Researcher: The target is a SUF system NifU family Fe-S cluster assembly protein from Spirochaetales: MTIEDELYREIILDNYKSKKNRGTLENATLKSEGANPSCGDELELFVELDGKTIKRATYEGAGCSICCASANMLCDAVSGRDLDEVRDVLRRFKAMLLEGGDADFPDELSDLEAMEGVKQYPVRIKCALLSWSTLELMLRKNEDAPQPGAQ

The starting design is an 89-residue minibinder: NEEERKLVKEIRKKLEEGEKEFSELAEAYFSGEKEKKEELVKLIIKLRGDVVSWEKKLLEIKTEDGDELLKQVFIFIQEIVESYEEAEQ

Where do they meet?

Modeller: The structures and effects on binding here are a prediction model's plausible guesses, not measurements. The binder uses helices 2 and 3 and the loop between them. They cover the target's P37, S38 and C39 loop, nearby C64, the stretch from Y121 to K126, and a helix bearing R9, L13, Y16 and K17. Each candidate is compared with the reference, the best design so far.

Researcher: In binder helix 2, E55 forms a salt bridge with target R124. What does E55D do?

Modeller: It is predicted to strengthen binding, and this candidate becomes the reference. D55 keeps the salt bridge and adds a hydrogen bond to target S65. The shorter side chain probably places its carboxylate within reach of both partners.

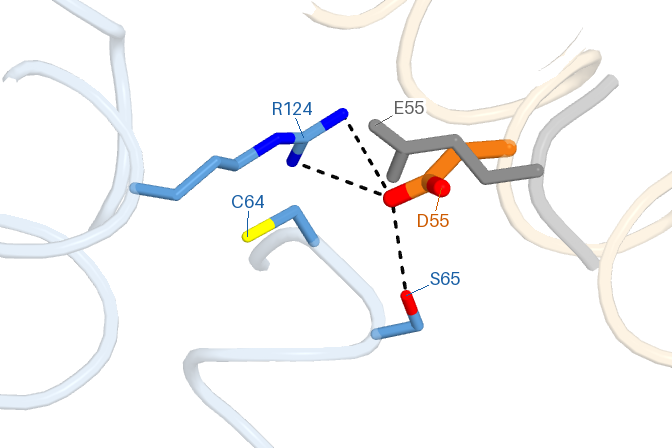
E55D is shown with the old side chain in gray, the new one in orange, and target C64, S65 and R124 in blue. In every panel, a dashed line is a polar contact in that particular model; some don't hold up in repeat predictions, and the text doesn't count them.

Researcher: Its neighbour K56 rests against target Y16. How does K56P fare?

Modeller: The predicted effect is positive, so the mutation carries forward. P56 still touches Y16, and binder L59 gains contact with target R9. Proline usually disrupts helices, but here it may adjust the backbone in a way that seats this part of helix 2 better.

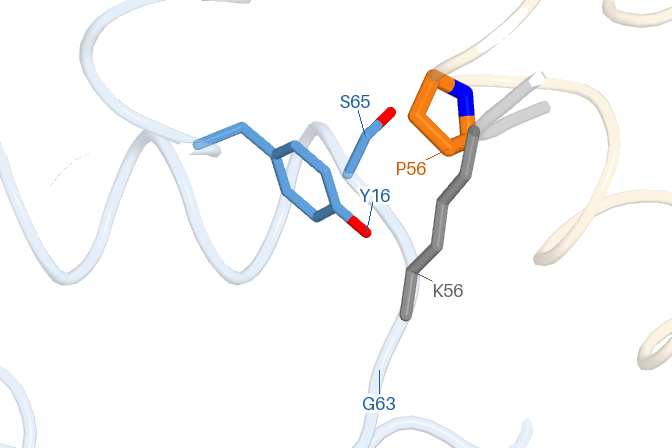
K56P is shown with target Y16, G63 and S65.

Researcher: In binder helix 3, Q78 touches target P122 and V123 and hydrogen bonds to the V123 backbone. What about Q78Y?

Modeller: That is predicted to weaken binding greatly, and Q78 stays. The candidate has no reliable bound arrangement from which to read contacts. A rigid aromatic ring may be too bulky so close to the target's backbone.

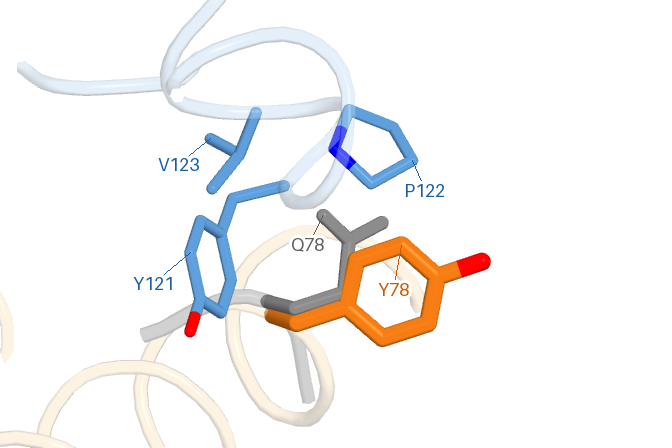
Q78Y is shown with target Y121, P122 and V123.

Researcher: Binder D55 pairs with target R124 in the reference. What happens with D55H?

Modeller: The predicted effect is strongly negative, so D55 remains. The binder sits differently, with H55 touching target Y16 and hydrogen bonding to its backbone. Glutamate and aspartate both pair with R124, which suggests that a negative charge here helps hold the binder in position.

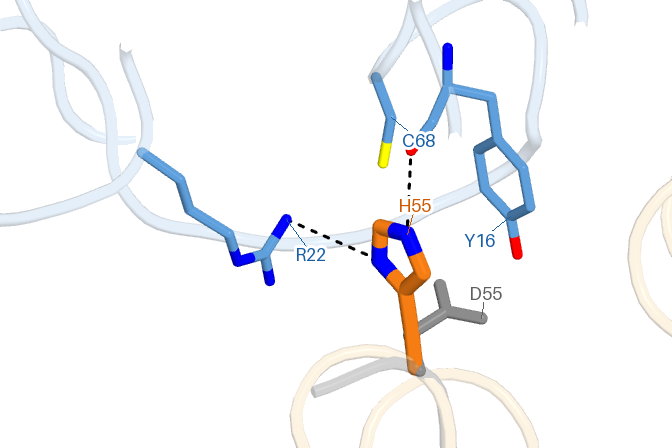
D55H is shown with target Y16, R22 and C68, with the old binder laid onto the new pose.

Researcher: F74, in binder helix 3, lies against target I66, Y121 and R124. And F74Y?

Modeller: Predicted binding is about the same, and the reference keeps F74. Y74 retains target Y121 and R124 and touches I3 and L7 in place of I66, while binder K62 gains contact with target E10. The site seems to accept the added hydroxyl without profiting from it.

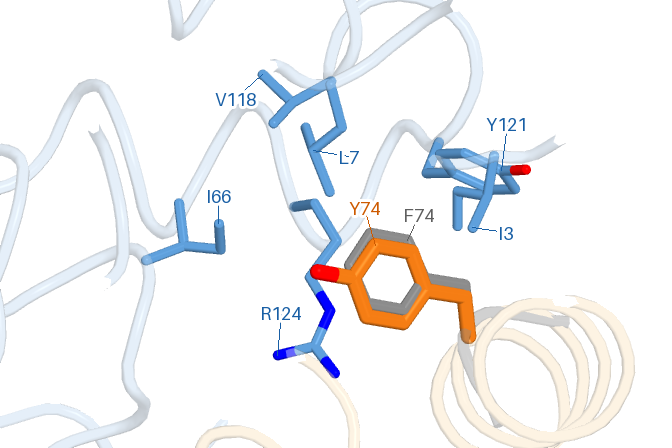
F74Y is shown with target I3, L7, I66, Y121 and R124.

Researcher: L59, in binder helix 2, leans on target R9. What is the effect of L59Q?

Modeller: Binding is predicted to weaken sharply, so leucine is retained. The binder's placement becomes uncertain. Arginine has a hydrocarbon stem beneath its charged tip, and leucine plausibly covers that surface better than a polar amide can.

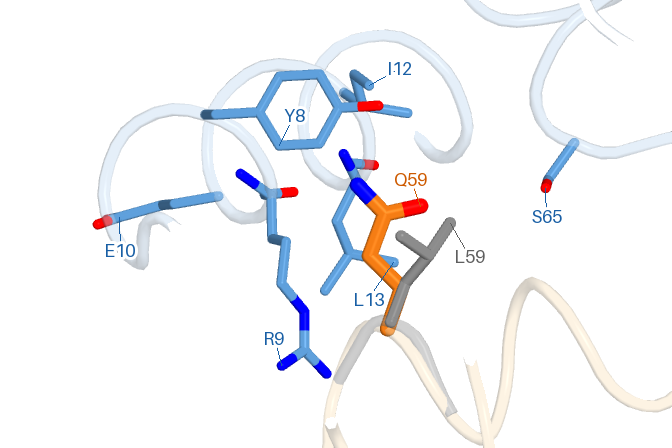
L59Q is laid onto the reference pose beside target R9, I12 and L13.

Researcher: I77, in binder helix 3, only grazes target V123 and R124. What comes of I77F?

Modeller: It is predicted to strengthen binding greatly, giving a new reference. F77 sits against both residues and also reaches target C39. The larger ring probably fills space that isoleucine leaves empty, bridging the target's C39 loop and the helix carrying V123.

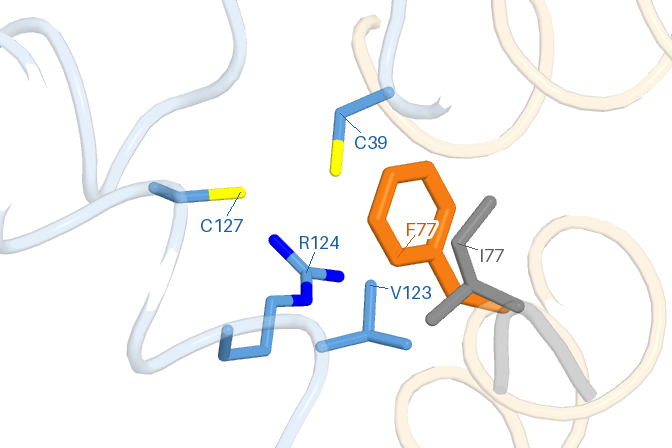
I77F is shown with target C39, V123, R124 and C127.

Researcher: R48, in binder helix 2, hydrogen bonds to the backbone of target P37 and S38 and touches S38 and C39. How does R48Y compare?

Modeller: Its predicted effect is large and negative, and R48 stays. No dependable complex emerges. Arginine can donate hydrogen bonds to neighbouring backbone carbonyls at once, which tyrosine's hydroxyl is unlikely to reproduce.

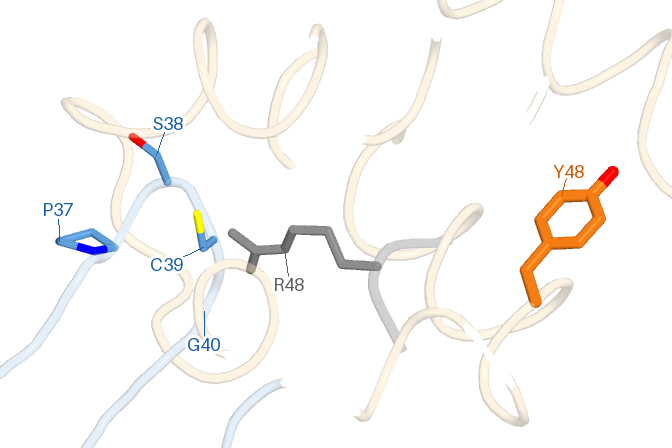
R48Y is laid onto the reference pose beside target P37, S38, C39 and G40.

Researcher: Binder Q78 now touches just target V123. What does Q78D do?

Modeller: The predicted effect is roughly neutral, so it is not carried forward. D78 touches target Y121 and V123 and hydrogen bonds to the V123 backbone. Binder D67 and L70 also gain contacts with target E4 and I3, respectively. Extra contacts need not bring a net benefit. Given the tyrosine result, this position seems to tolerate modest polar side chains better than a bulky ring.

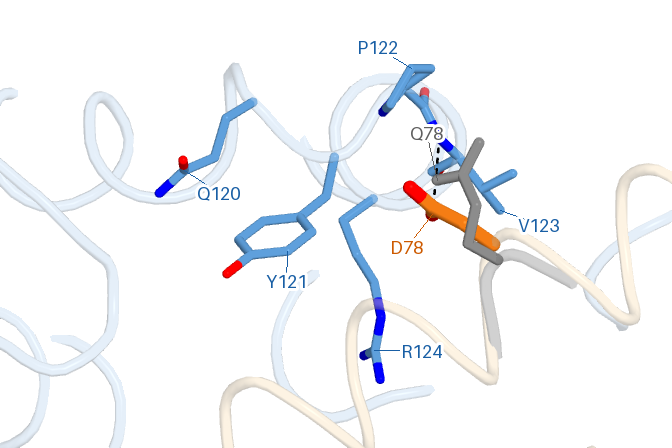
Q78D is shown with target Y121, P122, V123 and R124.

Researcher: Binder F74 currently contacts target I3, I66, Y121 and R124. What about F74L?

Modeller: The mutation is predicted to weaken binding substantially and is dropped. L74 keeps target Y121 and R124 but loses I3 and I66. Binder L70 also loses target R9, and binder F77 loses target R124. New contacts from binder V52 to target G63, and from binder D55 to the target's S65 backbone, apparently fail to compensate. Leucine is probably too small to span this patch.

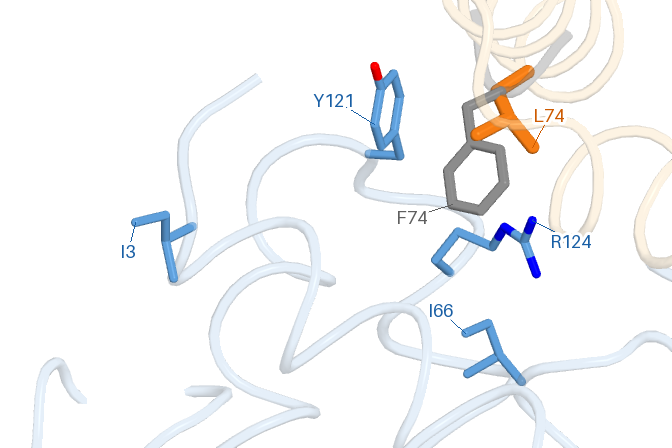
F74L is shown with target I3, I66, Y121 and R124.

Researcher: Starting from those same F74 contacts, how does F74D do?

Modeller: Here too the predicted effect is strongly negative, leaving F74 in place. D74 touches target Y121 and forms a salt bridge with R124, but misses I3 and I66. Binder D55 loses its hydrogen bond to target S65, while binder D67 picks up target M1. A charge pair seems a poor trade for an aromatic ring's broad nonpolar contact.

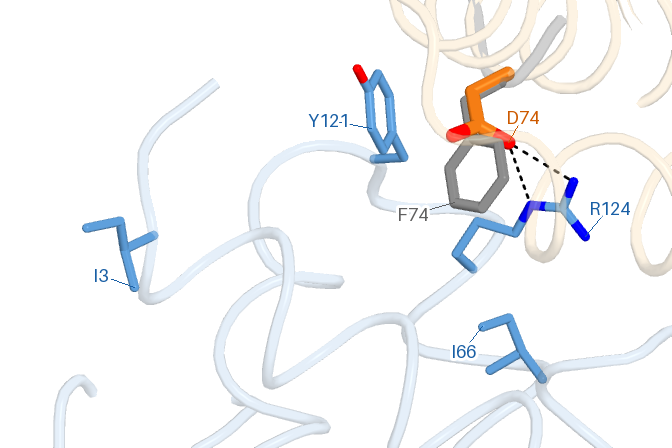
F74D is shown with target I3, I66, Y121 and R124.

Researcher: Y84, near the end of binder helix 3, touches target S38. And Y84L?

Modeller: Binding is predicted to stay essentially unchanged, and the reference keeps Y84. L84 touches S38 as well, so this contact apparently needs neither the ring nor its hydroxyl.

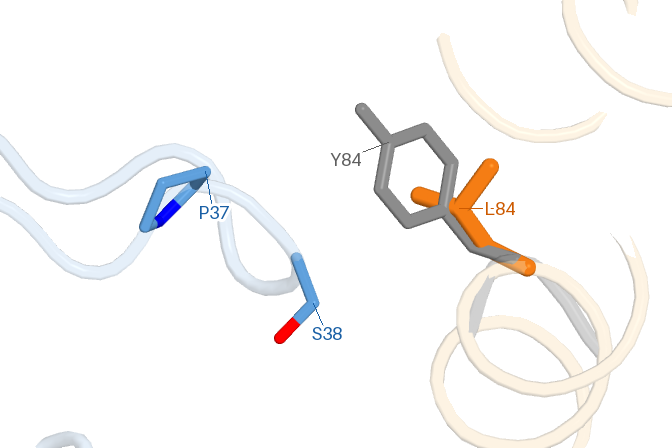
Y84L is shown with target P37 and S38.

Researcher: Back at binder R48, which meets the target's loop from P37 to C39, what does R48F do?

Modeller: It is predicted to weaken binding severely and is set aside. Where this candidate sits is unclear. Phenylalanine's side chain cannot donate hydrogen bonds, so it presumably gives up the hold on the loop's backbone.

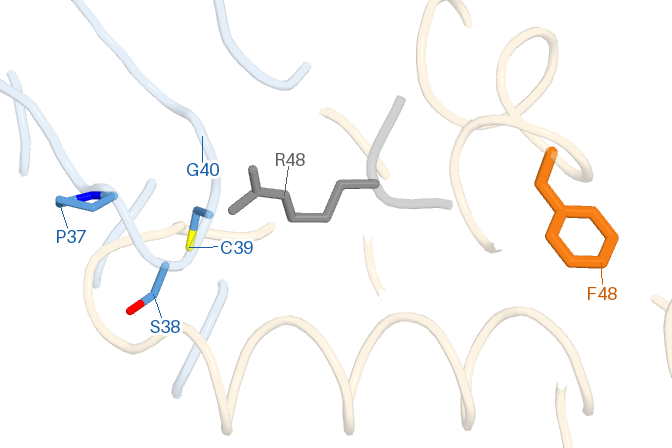
R48F is laid onto the reference pose beside target P37, S38, C39 and G40.

Researcher: And R48M, facing that same loop?

Modeller: The predicted effect is again strongly negative, so arginine remains. This candidate also lacks a trustworthy placement. Methionine is long and flexible like arginine, yet fares poorly like the rings, which points to the charged, hydrogen-bonding tip as the important feature.

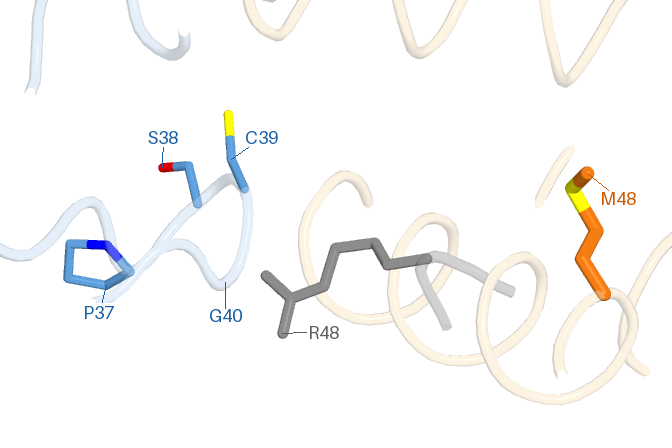
R48M is laid onto the reference pose beside target P37, S38, C39 and G40.

Researcher: K62, in the binder's loop, touches target E6 and forms salt bridges with E6 and E10. What happens with K62L?

Modeller: A large weakening of binding is predicted, and K62 is kept. The complex is too uncertain to assign contacts. Leucine cannot pair with the glutamates, so the loop probably loses an electrostatic anchor.

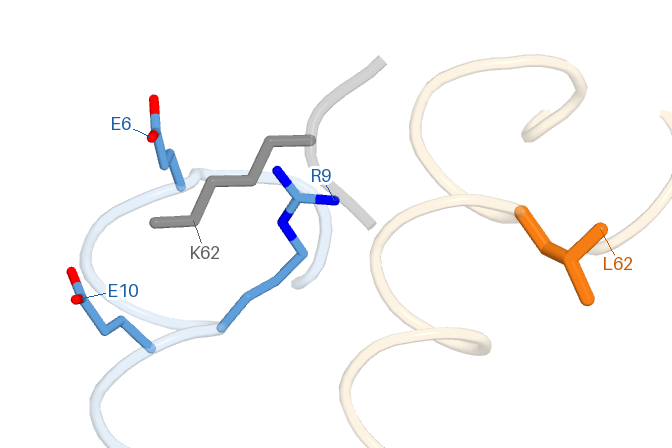
K62L is laid onto the reference pose beside target E6, R9 and E10.

Researcher: Binder P56 lies against target Y16. How does P56V fare?

Modeller: The predicted effect is negative, so proline stays. V56 still touches Y16, and binder D67 gains contact with target E4, so the contacts do not explain the loss. Since lysine, valine and proline all reach Y16, proline's advantage may lie in backbone shape.

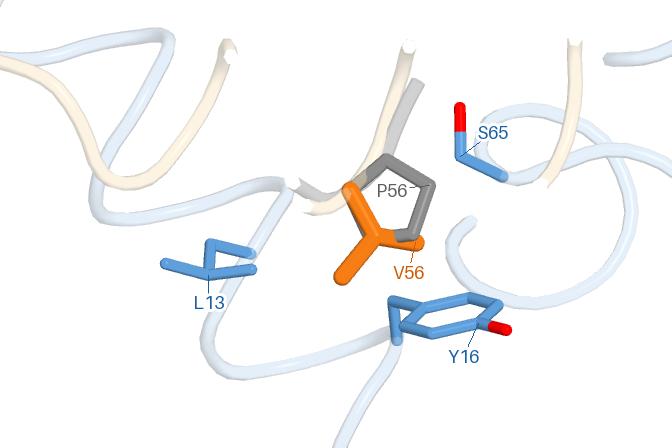
P56V is shown with target L13, Y16 and S65.

Researcher: Which design ranks highest overall?

Modeller: The one carrying E55D, K56P and I77F. Together they are predicted to strengthen binding greatly over the start, and the interface is modelled with confidence. Its sequence is: NEEERKLVKEIRKKLEEGEKEFSELAEAYFSGEKEKKEELVKLIIKLRGDVVSWDPKLLEIKTEDGDELLKQVFIFFQEIVESYEEAEQ

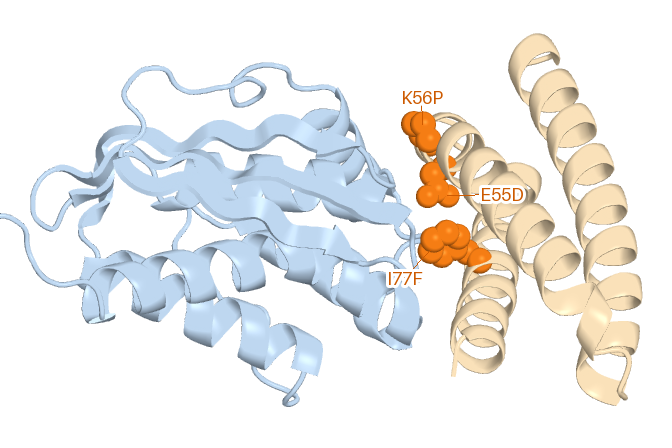
The whole final complex is shown with the target in pale blue, the binder in pale orange, and the side chains changed by E55D, K56P and I77F as orange spheres.

Researcher: So what does this target want from a binder?

Modeller: The predictions favor an aromatic centre surrounded by polar anchors. Binder position 74 suits phenylalanine or tyrosine against target I3, Y121 and R124, and position 77 suits phenylalanine reaching target C39, V123 and R124. Around them, the binder does best with arginine at 48 for the target's P37 and S38 backbone, aspartate at 55 for target S65 and R124, and lysine at 62 for target E6 and E10. Leucine at 59 and proline at 56 are favored against the target helix bearing R9 and Y16.

Binder position 78 accepts glutamine or aspartate, and 84 accepts tyrosine or leucine. The predictions argue against giving up the charges at 48, 55 or 62, removing the ring at 74, making 59 polar, or putting a bulky ring at 78.